Mutating a nanobody against an XRE family transcriptional regulator

The target is an XRE family transcriptional regulator: MDSASELRERVKTMRRSAMAAALRNINLHVFKSKASAKQLSEYVADRLEVEPIEVRLWLIGEGVPESHVAGLLAVLNENSVWARHQLLPSERLAKAYEEDLYA

The starting nanobody, numbered sequentially along its chain, is: EVQLVESGGGLVQPGGSLRLSCAASGFTFRLYNMAWFRQAPGKEREFVAESFFNGNTVYGASVVGRFTMSRDDSKNTVYLQMNSLRAEDTAVYYCAALPPSDFGLGLKYWGQGTLVTVSS

Predicted complex (target, then binder):
Amino acid sequence: MDSASELRERVKTMRRSAMAAALRNINLHVFKSKASAKQLSEYVADRLEVEPIEVRLWLIGEGVPESHVAGLLAVLNENSVWARHQLLPSERLAKAYEEDLYA
Amino acid sequence: EVQLVESGGGLVQPGGSLRLSCAASGFTFRLYNMAWFRQAPGKEREFVAESFFNGNTVYGASVVGRFTMSRDDSKNTVYLQMNSLRAEDTAVYYCAALPPSDFGLGLKYWGQGTLVTVSS
Repeated sequence: MDSASELRERVKTMRRSAMAAALRNINLHVFKSKASAKQLSEYVADRLEVEPIEVRLWLIGEGVPESHVAGLLAVLNENSVWARHQLLPSERLAKAYEEDLYA
Repeated sequence: EVQLVESGGGLVQPGGSLRLSCAASGFTFRLYNMAWFRQAPGKEREFVAESFFNGNTVYGASVVGRFTMSRDDSKNTVYLQMNSLRAEDTAVYYCAALPPSDFGLGLKYWGQGTLVTVSS
């Protein structure tokens, strides 16, 4: 596998991890960490005006799509401070992380 | 056996600073997100900061700009530098290790906490 493909897979992994962290944050502040996966997907989907299946697909795919990042940020920033790059880390950020690992 | 041990809490005046540490063992530290939470007496637990395994860090709205979280993978340790402390920062501070699961419902490991008191 070439280094460009590895970088793309790393970016996807970072975005999935950020999406999981975002959902944990929402669960904590909205549900006292007591929501089921179903309830959490439904809550986020309602807030973002998407279907719950889409939210679940983001978690196993490439994180929140660019078209919905602003909506997710609005939910998160009711009680936290998140920026776009923390939900959608770039290839540049992933490359910087890779260089730190191999140093 | 997973262990998370917080230290560095204490009594400090408003405007002061403290640095908390959390030493971790029993899991592959670099693969987990690490986080700080706090709970004041009679209040619900509040998110403080989360350091992703990839170095990205997010903060709670009440602490952004005043607190800085860092991690040292070589020592299996995370830190919370708390500056410009206020009375409302008084709480027990907990370290947590969070698996990078795709649902955010994975296993969570918690330390026993360290007390920070901000008082004149």

All structures and outcomes here are computed predictions, and none has been measured.

The binder's Pro99, in CDR3, makes a backbone hydrogen bond to the target's Arg24. If I introduce P99L, does predicted binding go down? No, it holds about steady. Leucine only grazes Arg24, which suggests that the bond is dispensable. Only improvements are carried forward, so the starting nanobody remains the working design.

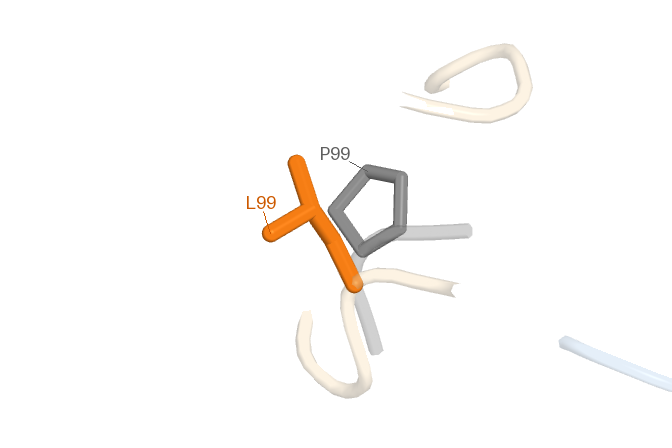
P99L, with the old side chain gray and the new one orange; target residues, blue in other close-ups, are too distant to appear. Dashes in these pictures mark polar contacts in a single prediction; the discussion ignores those that don't recur across predictions.

The binder's Glu50, in CDR2, forms a salt bridge with the target's Arg24, also the partner of Pro99. Is E50Q/P99D something I'd regret ordering? Probably, since predicted binding gets worse. The mutant has no reliable placement on the target. Losing the charge opposite Arg24 is a plausible cause, though the two mutations cannot be separated.

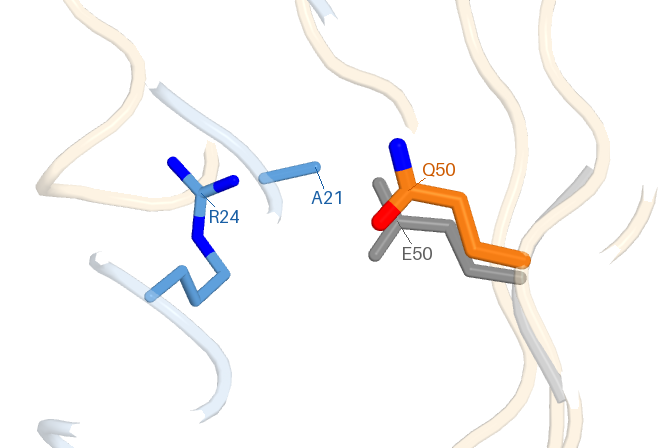
E50Q beside the target's Ala21 and Arg24.

The binder's Asn56, in CDR2, rests against the target's Gln86 and hydrogen bonds to its backbone, while Asp102, in CDR3, brushes the target's Ala20. Does N56F/D102I tighten or loosen the modelled complex? It loosens it, and the new contacts are uncertain. Phenylalanine cannot supply asparagine's side-chain hydrogen bond, but either mutation could be responsible.

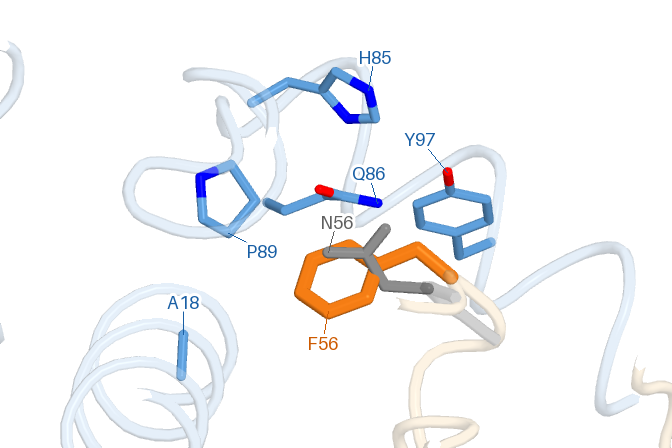
N56F with the target's His85, Gln86 and Pro89.

N33D/E50Y changes the binder's Asn33, a CDR1 residue lightly touching the target's Ser17, Ala21 and Arg24, along with the salt-bridging Glu50. Which is predicted to bind more tightly, this mutant or the working design? The working design is. No dependable complex emerges for the mutant. Both pairs that remove Glu50 fare worse, hinting that its charge matters without isolating it.

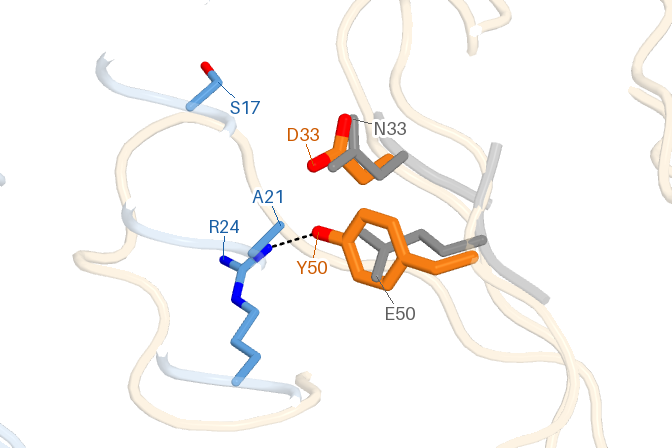
N33D/E50Y near the target's Ser17, Ala21 and Arg24.

The binder's Leu98, in CDR3, lies against the target's Arg24. Is L98R predicted to gain affinity? No, it reduces predicted affinity, and the binding geometry is unresolved. Leucine probably suits the hydrocarbon stem of Arg24, whereas a second arginine would bring positive charges together.

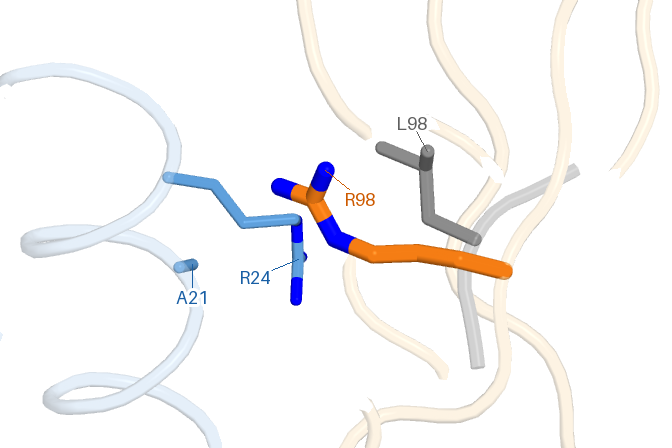
L98R laid onto the earlier design's pose, with the target's Ala21 and Arg24.

The binder's Arg30, in CDR1, skims the target's Tyr97 and Leu101, and Tyr59, in CDR2, shares a backbone-to-backbone hydrogen bond with the target's Val81. If I introduce R30N/Y59F, does predicted binding go down? Yes, it drops. Phenylalanine could in principle keep the backbone bond, and without a trustworthy structure the cause stays open.

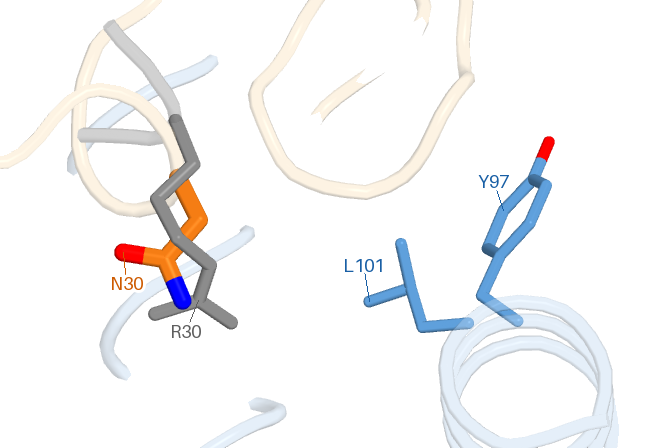
R30N near the target's Tyr97 and Leu101.

The binder's Phe53, in CDR2, sits against the target's Ser17 and makes a backbone hydrogen bond to its Tyr97. Would I regret ordering F53W? Probably, as binding is expected to worsen. The mutant cannot be placed with confidence. Tryptophan's double ring may be too bulky for this site.

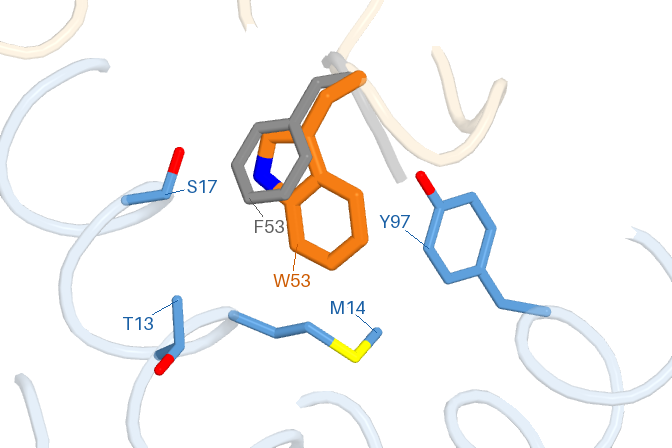
F53W laid onto the earlier design's pose, with the target's Met14, Ser17 and Tyr97.

L98E/P100S replaces the binder's Leu98, which leans on the target's Arg24, and Pro100, a CDR3 residue just reaching the target's Ser17. Does it tighten or loosen the modelled complex? It loosens it, leaving no clear arrangement. Mutants with either charge at position 98 have now lost ground, consistent with a need for nonpolar contact, although P100S may contribute here.

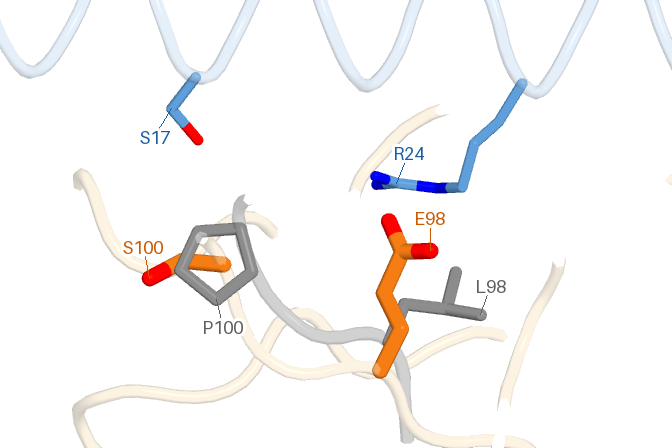
L98E/P100S laid onto the earlier design's pose, with the target's Ser17 and Arg24.

D102G removes the binder's Asp102 side chain, which has only glancing contact with the target's Ala20. Which is predicted to bind more tightly, the mutant or the working design? The working design is, and the mutant's placement is uncertain. So faint a contact explains little. Aspartate may help shape CDR3, which would also fit the poor result of the pair containing D102I.

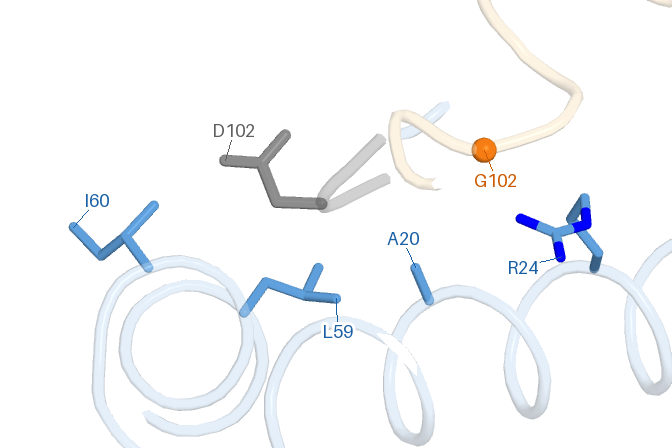
D102G laid onto the earlier design's pose, with the target's Ala20, Arg24 and Leu59.

The binder's Asn54, in CDR2, contacts the target's Met14 and Tyr97. Is N54Y predicted to gain affinity? Yes, by a large margin. Tyrosine keeps both contacts and also reaches the target's Pro89 and Leu93, so its ring probably fills a hydrophobic patch that asparagine leaves partly bare. The binder also gains hydrogen bonds from Asn33 to the target's Ser17 and from Asn56 to the backbone of the target's His85. This mutant becomes the working design.

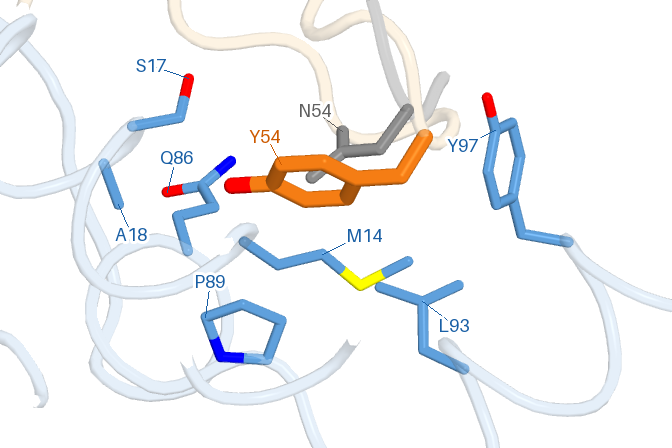
N54Y among the target's Met14, Pro89, Leu93 and Tyr97.

The binder's Gly104, in CDR3, scarcely meets the target's Arg24. If I introduce G104I, does predicted binding go down? No, it holds steady. Isoleucine finds no lasting target contact, so its bulk seems to go unused, and the mutation is not kept.

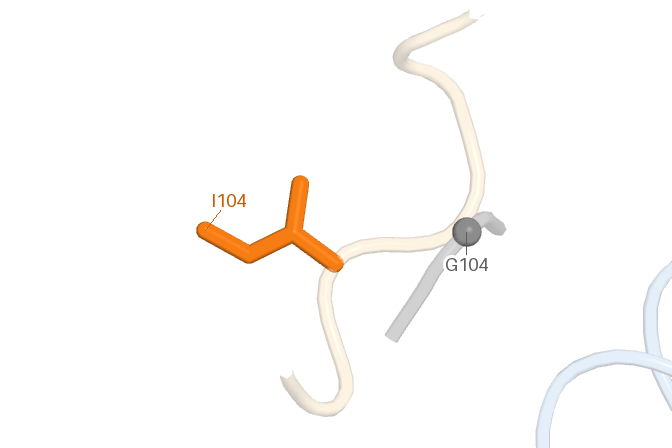
G104I, with the old binder laid onto the new pose and no target residue close enough to draw.

The binder's Phe103, in CDR3, rests on the target's Leu59. Is F103Y something I'd regret ordering? Not really, since predicted binding is essentially unchanged. Tyrosine only brushes the target's Ile60, suggesting that the Leu59 contact contributes little. Phe103 stays.

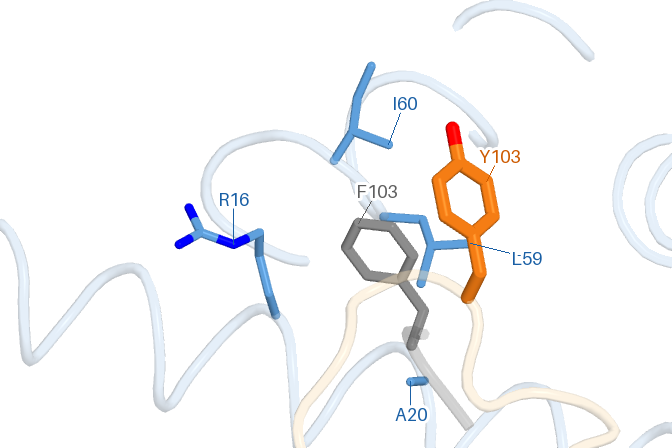
F103Y near the target's Leu59 and Ile60.

The binder's Phe52, in CDR2, nestles against the target's Ala18, Ala21 and Trp82. Does F52P tighten or loosen the modelled complex? It loosens it greatly, and no credible binding arrangement remains. Proline probably both empties a hydrophobic site and distorts the CDR2 backbone.

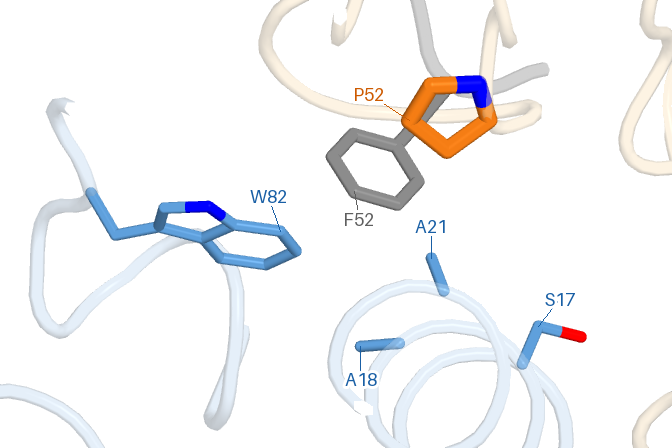
F52P with the target's Ala18, Ala21 and Trp82.

G104A adds a methyl group to the binder's Gly104, at the fringe of the target's Arg24. Which is predicted to bind more tightly, this mutant or the working design? Neither, as they look equivalent. Like isoleucine, alanine makes no consistent target contact, so the position appears tolerant. Glycine is retained.

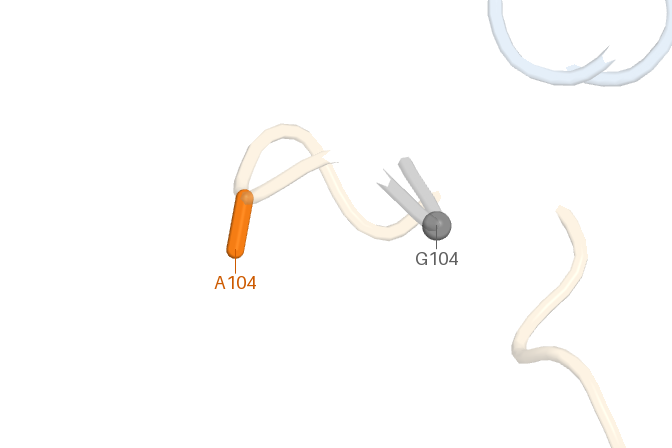
G104A, with the old binder laid onto the new pose and no target residue within drawing range.

F52L puts leucine where the binder's Phe52 meets the target's Ala18, Ala21 and Trp82. Is it predicted to gain affinity? No, predicted affinity falls. Leucine only grazes the target's Ala21 and Gln86. Other contacts shift, with the binder's Phe47 meeting the target's Leu28 and the binder's Asn56 losing its bond to the target's His85. Together with F52P, this suggests that the site needs a broad aromatic ring.

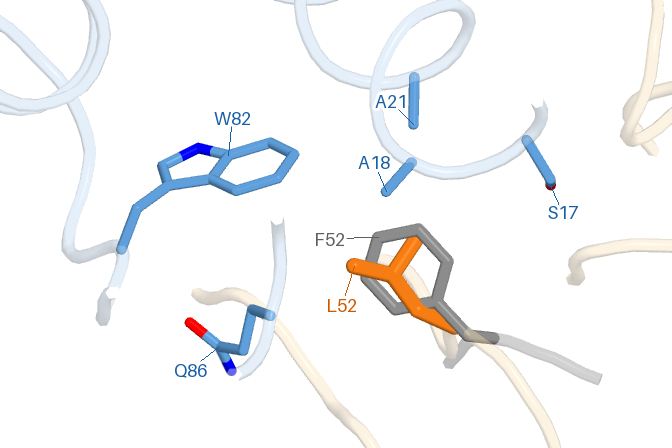
F52L with the target's Ala18, Ala21, Trp82 and Gln86.

The binder's Tyr54 covers the target's Met14, Pro89, Leu93 and Tyr97. If I introduce Y54R, does predicted binding go down? Yes, it drops sharply. Arginine lies instead against the target's Asp100 and Leu101, and despite some new contacts elsewhere, the hydrogen bonds gained with N54Y disappear. A charged side chain seems poorly suited to the hydrophobic patch.

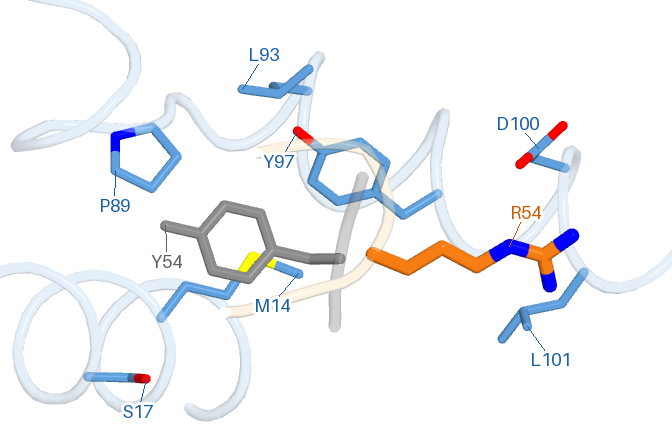
Y54R with the target's Met14, Tyr97, Asp100 and Leu101.

In the working design, Phe53 now lies against the target's Met14 and Tyr97. Would I regret ordering F53Y? No, it improves predicted binding and joins N54Y in the working design. Tyrosine keeps the Tyr97 contact but not the one with Met14, so the contacts do not explain the gain. Its hydroxyl may suit a partly exposed site without adding tryptophan's bulk.

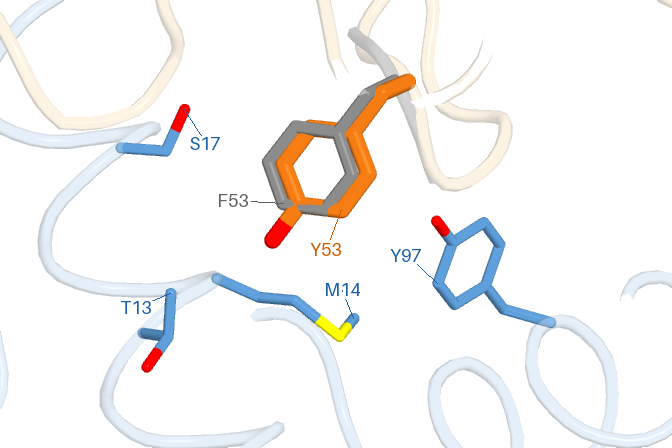
F53Y beside the target's Thr13, Met14, Ser17 and Tyr97.

In CDR3, the binder's Pro100 now makes a backbone hydrogen bond to the target's Ser17, and Leu105 contacts the target's Ala35, Ser36 and Leu40. Does P100T/L105R tighten or loosen the modelled complex? It tightens it, and both mutations enter the working design. Yet Thr100 hardly reaches Ser17, Arg105 has no persistent target contact, and the binder's framework Asp73 comes near the target's like-charged Asp100. These changes do not account for the improvement, and neither mutation can be credited alone.

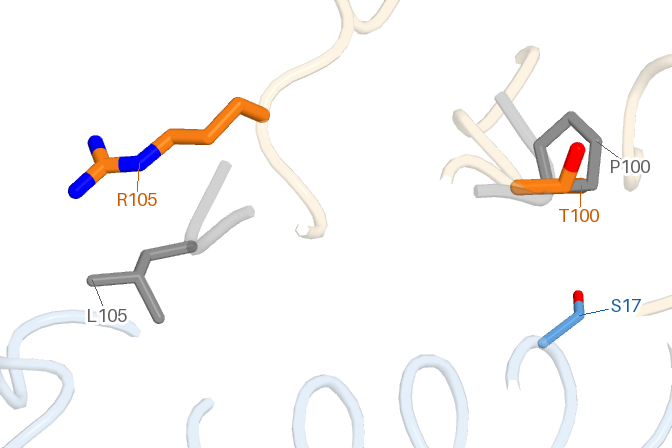
P100T/L105R with the target's Ser17, the old binder laid onto the new pose.

Y53V replaces the binder's Tyr53, which rests against the target's Tyr97. Which is predicted to bind more tightly, the mutant or the working design? The working design is, by far. Valine makes only faint contact with Tyr97, and the result is poor even though the binder's Asp73 no longer sits near the target's Asp100. A short, branched side chain probably lacks the necessary reach.

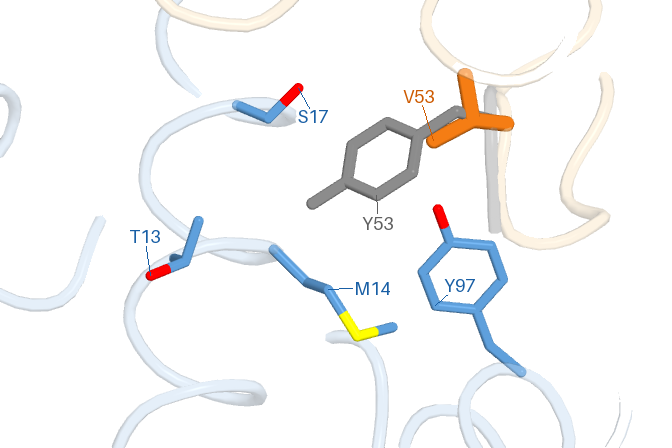
Y53V beside the target's Met14, Ser17 and Tyr97.

The best design overall carries F53Y/N54Y/P100T/L105R and is predicted to bind far better than the starting nanobody, with a confidently modelled interface: EVQLVESGGGLVQPGGSLRLSCAASGFTFRLYNMAWFRQAPGKEREFVAESFYYGNTVYGASVVGRFTMSRDDSKNTVYLQMNSLRAEDTAVYYCAALPTSDFGRGLKYWGQGTLVTVSS

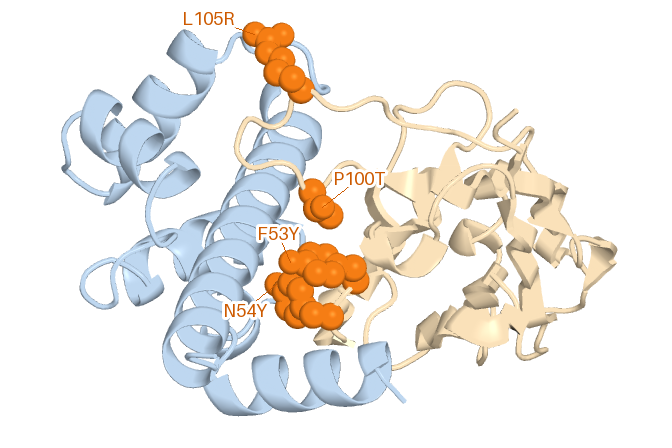
The final complex, with the target pale blue, the binder pale orange and the side chains that differ from the start as orange spheres.

Against this target, the predictions favor an interface built around aromatic residues in CDR2. Phe52 covers the target's Ala21 and Trp82, and Tyr53 meets its Tyr97. The binder's Tyr54, the source of the largest gain, spans the target's Met14, Pro89, Leu93 and Tyr97 and hydrogen bonds to the Met14 backbone. Binder residues 56 to 59 and 61 add hydrogen bonds and packing along the target's stretch from Asn79 to Gln86.

Around the target's Arg24, the predictions favor nonpolar Leu98 in the binder and, on evidence from paired mutations only, acidic Glu50. Elsewhere in CDR3 they favor keeping Asp102 and taking Thr100 and Arg105 together, while positions 99, 103 and 104 tolerate the single mutations tried. The binder changes they argue against are losing the ring at 52, valine or tryptophan at 53, arginine at 54 or 98, and glycine at 102.